# Editing a minibinder against a Spiroplasma PPC domain protein

Our target was a PPC domain-containing DNA-binding protein from an unclassified Spiroplasma. The site combined one face of a helix with neighbouring strands and loops, mixing charged side chains with a few hydrophobic ones.

Here is the target: MKLKMLQSNVYALRLEVEEEIVSTLEKIMLEKQWGFCQIQGIGAVKNCTLGYYVLERQDYDWVTISEMLELTSAMGSIAWDAMNPNIPLVHCHITVGNSEHKPFAGHLKSADIALTGEFFITVVSKEKVFRKIIPPHNIKLWDLN

And here is the starting binder, 88 residues long: NIYFNDAQERFLRLLIFNPDLLEQFLKHPKQPSKDVKEFAEFIEKKKPKNPDEAITEFLKERPKFSEKDVLSIVNDMIKDFSEKIKKQ

A model of the two together, with the target as the first chain:
């Protein structure tokens, strides 16, 4: 990957072939020790695992699409885990398109870069923002109190 | 299939997809516990493709461990890794 500061709180990131999006963003967060980031990007991916949160089961359904897809949008944040406060947490939703231009969308678990990934990272706080389970939900939410 | 909590799965993906972080962990002067070291060295050597493969292949090659034992090892490794990596 290549990371370039554009201004005091804005970075351009280019992900390279075979890099996995979520874990690479988490590695950058670990190395930089930023408090809270907004992310957005585009590119091309493969082995994309997408989730849909099924409310009545309080759990995700996952699908993995092995072929190359256009990453037409990625939008999310990088925060920290309240239960493991030195572990970063990426939360990202994406839309992808296949060779027939059919869209698929969902919560991103994992996707490998097939060609390039081009992201902006905006550092929105130097103070750590945490995610934790807030009842009645069983998923981690931003703790903004 | 192996049942992970979210933290365990994310951490294993972090190491599997970023082997330089795992190398930094193993080269740190403060060595991890024997079991954490054995699991970390297994990942470094075998280069599993995902967390399920990492644990499944480790259990197959190290039958003295249960699934519960390995998930506990992952929790211990998260704590130890977090302290080591934040000091750069």
């Amino acid at each position: 990957m290549k990371l370039k500061m554009l201004q005091s709180n804005v970075y351009a990131l280019r992900l390279e072939v075979e890099e996995e999006i979520v874990s690479t963003l988490e590695k950058i967060m670990l190395e930089k020790q930023w408090g809270f980031c907004q992310i957005q990007g585009i590119g091309a991916v493969k082995n994309c695992t997408l989730g849909y949160y099924v409310l009545e089961r309080q759990d995700y359904d996952w699908v993995t699409i092995s072929e190359m897809l256009e990453l037409t949008s990625a939008m999310g944040s990088i925060a920290w885990d309240a239960m493991n406060p030195n572990i970063p947490l990426v939360h990202c939703h994406i839309t992808v398109g296949n060779s027939e231009h059919k869209p698929f969308a969902g919560h991103l678990k994992s996707a490998d870069i097939a060609l390039t990934g081009e992201f902006f990272i905006t550092v929105v706080s130097k103070e750590k923002v945490f995610r934790k389970i807030i009842p009645p939900h069983n998923i981690k939410l931003w703790d903004l109190n | 299939n192996i049942y992970f909590n979210d933290a365990q799965e994310r951490f294993l993906r972090l190491l599997i997809f970023n082997p330089d972080l795992l190398e930094q962990f193993l080269k740190h002067p403060k060595q991890p516990s024997k079991d954490v070291k054995e699991f970390a060295e297994f990942i470094e050597k075998k280069k599993p493709k995902n967390p399920d493969e990492a644990i499944t292949e480790f259990l197959k090659e190290r039958p003295k461990f249960s699934e519960k034992d390995v998930l506990s090892i992952v929790n211990d490794m998260i704590k130890d890794f977090s302290e080591k990596i934040k000091k750069q």

The binder made most of its contacts through helix 1, with help from helices 2 and 5. Keep in mind that every structure and effect on binding here was predicted by a model, and none was measured in a laboratory.

## R10Y + F11V

We began on helix 1. Binder R10 formed a salt bridge with target E26, lay against L89 and hydrogen-bonded to the V90 backbone, while binder F11 rested on target I87. Predicted binding was greatly reduced, and the candidate could not be placed reliably. Losing both a charge pair and aromatic bulk may explain it.

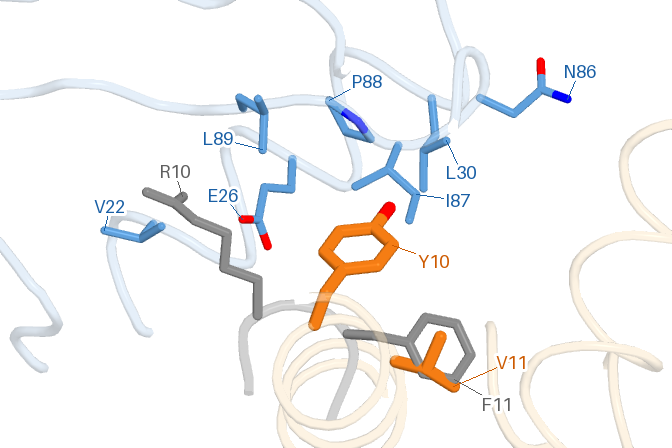
R10Y + F11V near target E26, I87 and L89, with old side chains gray, new ones orange and target residues blue. Each close-up shows one of several predicted models, with close polar atoms joined by dashes; the text counts only contacts that most of the models share.

## E9K + E83Y

Binder E9 paired with target K109, whereas E83, on binder helix 5, had no steady partner. The predicted effect was strongly negative, leaving no dependable arrangement. Setting lysine against lysine was a plausible cause, though the edits were not separated.

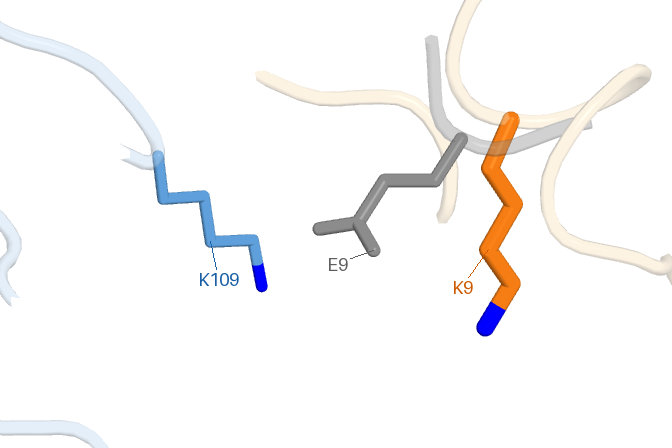
E9K beside target K109.

## R10Q

Here glutamine replaced the binder arginine that reached target E26, L89 and V90. This was predicted to impair binding. Q10 hydrogen-bonded to target E26 and the P88 backbone, but the salt bridge was gone, and binder L14 lost touch with target K27. Neutral hydrogen bonds apparently could not replace arginine's charge and reach.

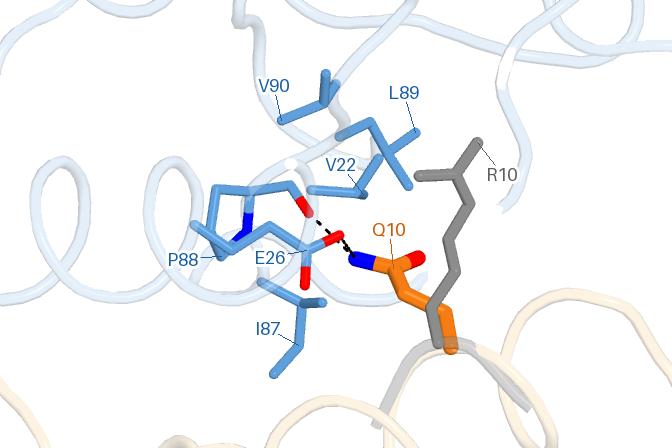
R10Q among target E26, P88, L89 and V90.

## D6N + R10Y

Binder D6 only grazed target L89 and K140, while R10 held its bridge to target E26. The candidate was far inferior by the score, and its placement was uncertain. Given the glutamine result, losing arginine was the likelier culprit.

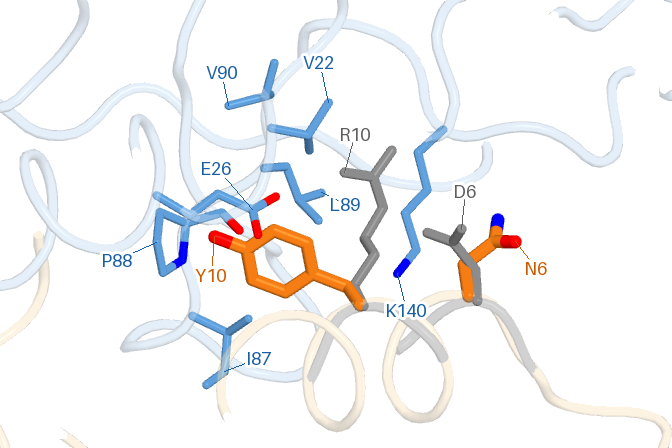
D6N + R10Y laid onto the earlier design's pose, near target E26, L89 and K140.

## F17Q + N18D

At the end of helix 1, binder F17 covered target E20 and S23. In the following loop, binder N18 hydrogen-bonded to target S23 and touched K27. Predicted binding was sharply reduced. No trustworthy complex emerged, but removing a ring and adding an acid near target E20 may both have hurt.

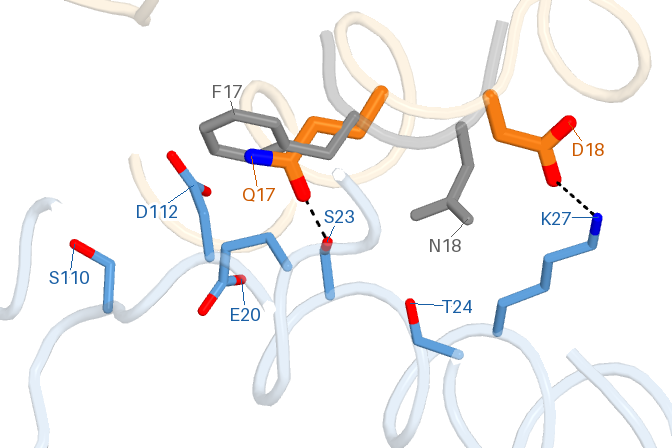
F17Q + N18D near target E20, S23 and K27.

## K86L

Now to helix 5, where binder K86 just brushed target N86. Leucine was predicted to impair binding severely. The model found no convincing position for this candidate, and so faint an original contact does not explain why.

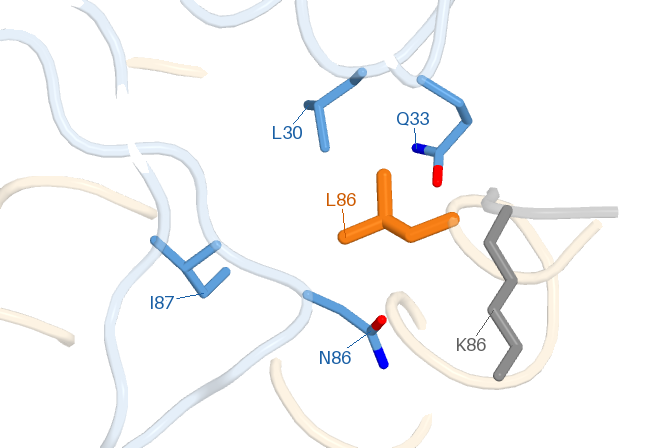
K86L near target L30, Q33, N86 and I87.

## E9V + F11S

These edits replaced the binder's acid facing target K109 and its ring on target I87. The predicted effect was heavily negative, with the binding geometry unresolved. Valine cannot form a salt bridge and serine offers little hydrophobic surface, so either could have contributed.

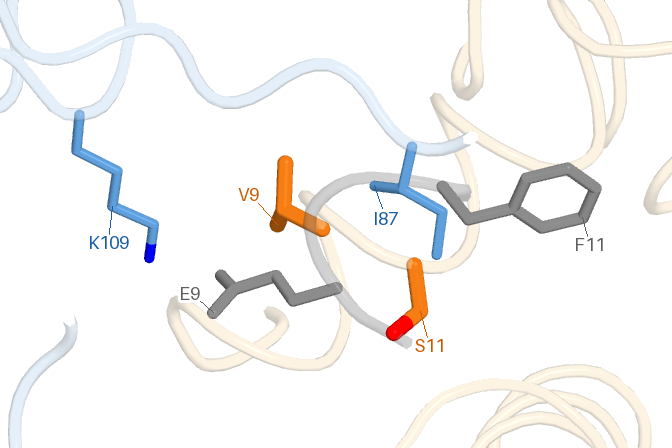
E9V + F11S with target I87 and K109.

## K86T

Threonine next replaced binder K86, at the fringe of target N86. Predicted binding was essentially unchanged, and the starting design remained the running best. T86 settled against target Q33 and N86, apparently with little net benefit.

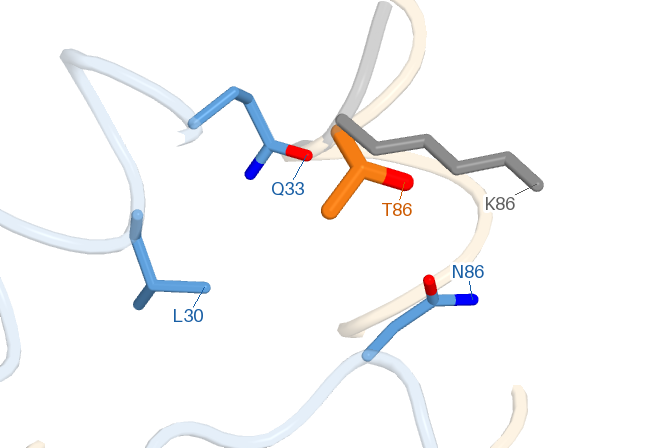
K86T near target L30, Q33 and N86.

## D20Q + L21E

On helix 2, binder D20 formed a salt bridge with target K27 while sitting near the like-charged E31. Binder L21 leaned on the same lysine. By the score, this candidate was far inferior. Q20 hardly reached target K27, and E21 touched it but lay near E31. The pair seemingly gave up a salt bridge and merely relocated the repulsion.

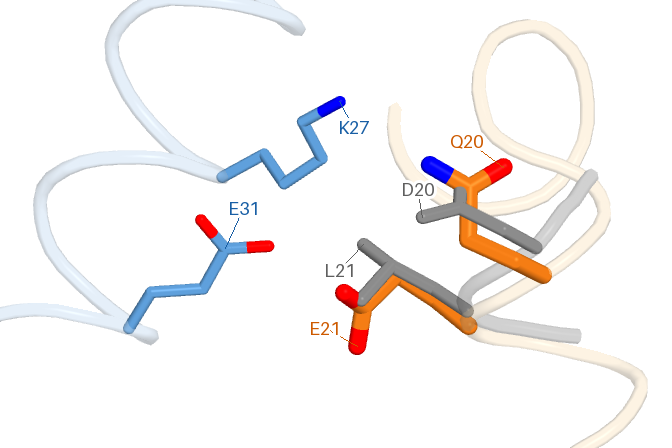
D20Q + L21E facing target K27 and E31.

## K86A

What about alanine for binder K86, with its glancing contact to target N86? Predicted binding was improved, and this candidate became the running best. A86 nestled against target N86 and its backbone hydrogen-bonded to Q33, although binder R13 lost its hydrogen bond to target S110. A small side chain may have let the helix end approach more comfortably, which would fit threonine being neutral and bulkier leucine unfavorable.

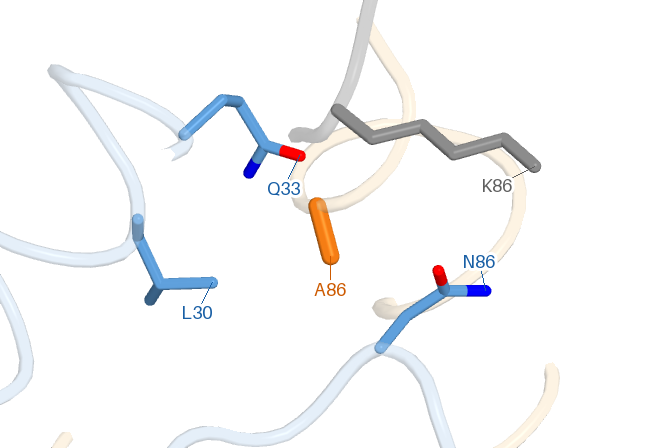
K86A near target L30, Q33 and N86.

## A7K + E9Y

With K86A carried forward, we returned to helix 1. Binder A7 skimmed target D81 and N84, and binder E9 bridged to target K109. The edits were predicted to impair binding greatly. K7 hydrogen-bonded to target N84, Y9 lay against K109, and binder R13 shifted from K109 to target V22 and E26. The new contacts probably failed to repay what was lost at K109.

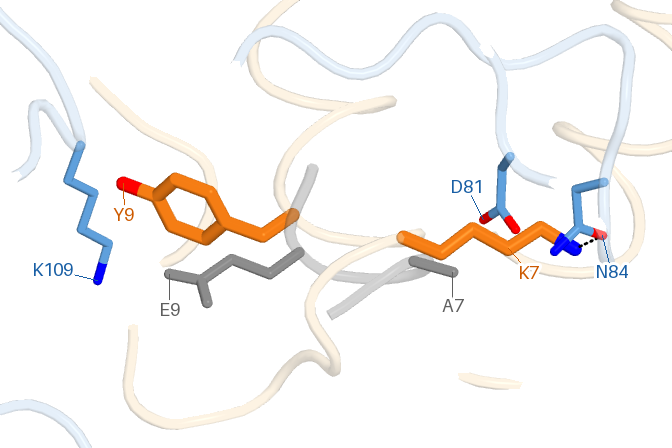
A7K + E9Y with target D81, N84 and K109.

## N18L + S82A

Binder N18 hydrogen-bonded to both the backbone and side chain of target S23, while binder S82 now only brushed target N86 and I87. Predicted binding was much reduced, and no reliable complex was obtained. Leucine's side chain cannot make those hydrogen bonds, which offers one possible reason.

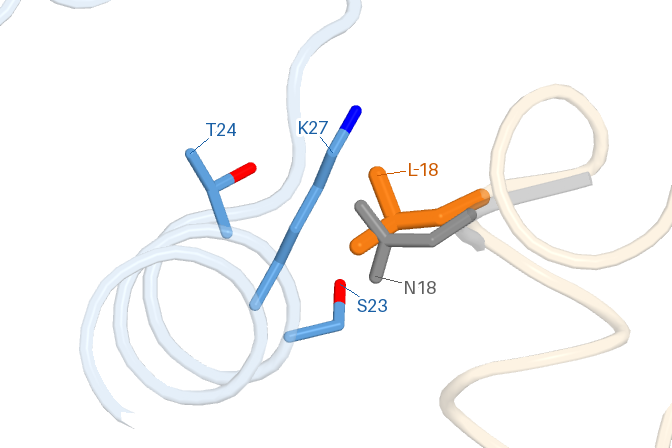
N18L beside target S23, T24 and K27.

## F11Y + L14I

In the running best, binder F11 lightly touched target I87, and binder L14 sat among target E26, K27 and L30. The predicted effect was strongly negative. Y11 gained a hydrogen bond to the target's N86 backbone, but I14 lost K27, and binder R10 and R13 lost their contacts with target V90 and K109, respectively. An added hydroxyl or altered branching may have nudged the whole helix.

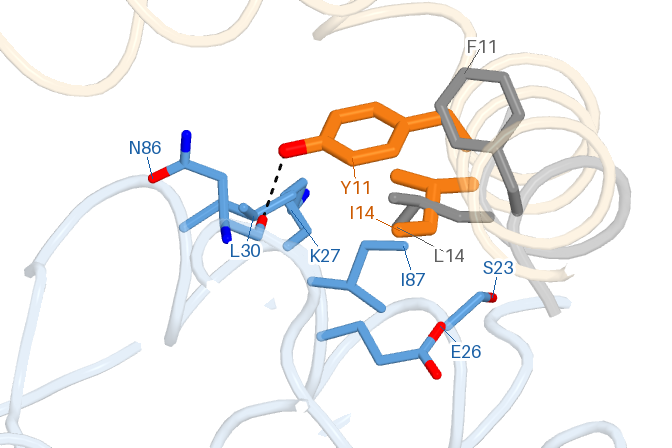
F11Y + L14I near target E26, K27, L30, N86 and I87.

## R10E

This edit reversed the charge of binder R10, the partner of target E26. The candidate was far inferior by the score and had no well-defined placement. Repulsion between two acids would explain why glutamate fared worse than neutral glutamine had.

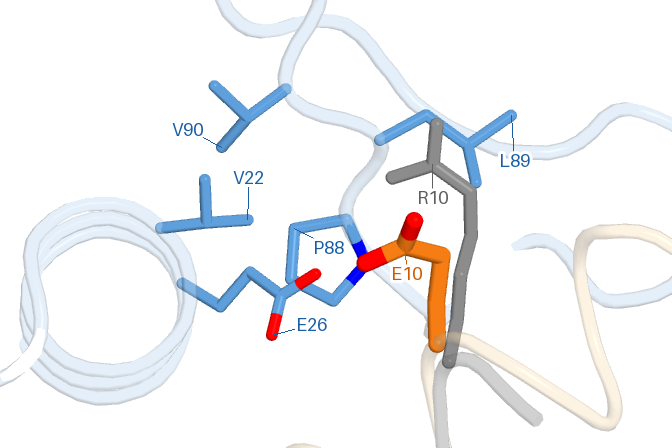
R10E among target E26, L89 and V90.

## A7D + S82N

Both binder positions made only marginal contact, A7 with target D81 and N84, and S82 with target N86 and I87. Together the edits were predicted to improve binding, and both joined the running best. D7 formed a salt bridge with target K140, despite nearby D81. N82 fitted against target N84 and I87 and made backbone-mediated hydrogen bonds with N86, while binder F81 also reached I87. Either the charge pair or the closer fit to the loop could have supplied the gain.

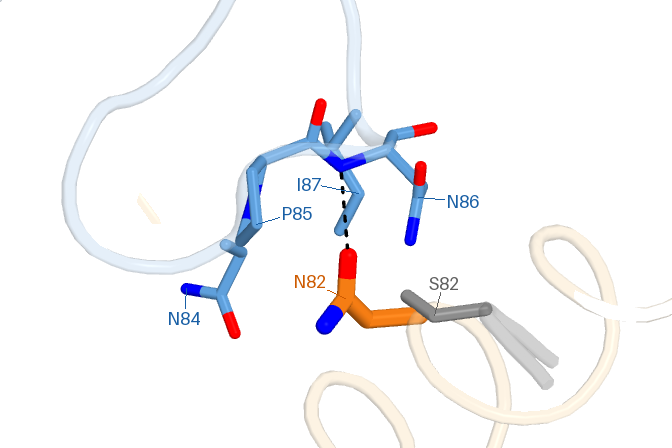
S82N against target N84, P85, N86 and I87.

## Y3N + F17H

Binder Y3, in a loop, had no lasting target contact, and binder F17 lay over target E20 and S23. The candidate was superior by the score and became the running best. N3 still had no steady partner, and H17 kept only the contact with E20. Histidine might suit this polar patch, but the contacts neither explain the gain nor assign it to one edit.

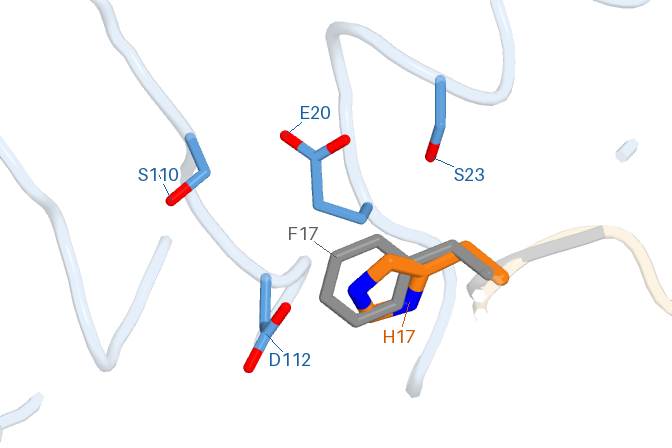
F17H near target E20, S23, S110 and D112.

## Y3N + A7D + F17H + S82N + K86A

The overall best carried these five edits, and its predicted binding was greatly improved over the start.

Here is its sequence: NINFNDDQERFLRLLIHNPDLLEQFLKHPKQPSKDVKEFAEFIEKKKPKNPDEAITEFLKERPKFSEKDVLSIVNDMIKDFNEKIAKQ

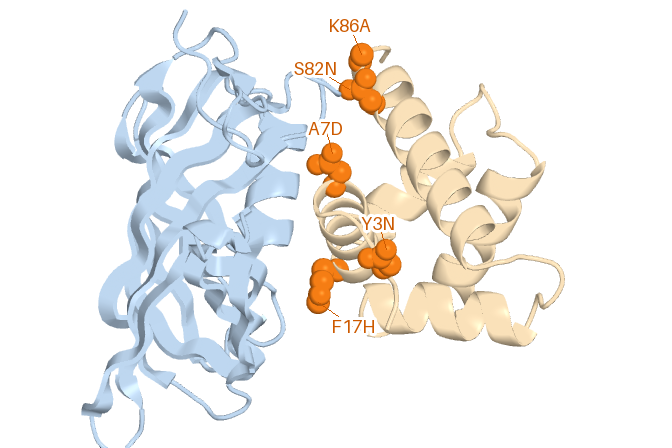
The whole final complex, with the target pale blue, the binder pale orange and the side chains that differ from the start as orange spheres.

So what does this target want? Along helix 1, the predictions favored arginine at binder position 10, beside target E26 and L89, even though its salt bridge was absent from the final model. They also favored an acid at 9 for target K109, phenylalanine at 11 and leucine at 14. Further along, they favored asparagine at 18 for target S23, and aspartate at 20 with leucine at 21 for target K27. Except at position 10, those preferences rested on paired edits.

Around that core, the predictions favored a small alanine at binder position 86. With credit shared within pairs, they also favored aspartate at 7 for target K140, asparagine at 82 for the target loop from N84 to I87, and histidine at 17 beside target E20. They argued against removing or reversing the binder's paired charges, putting a hydrophobic side chain at 18, moving the acid from 20 to 21, and placing leucine at 86.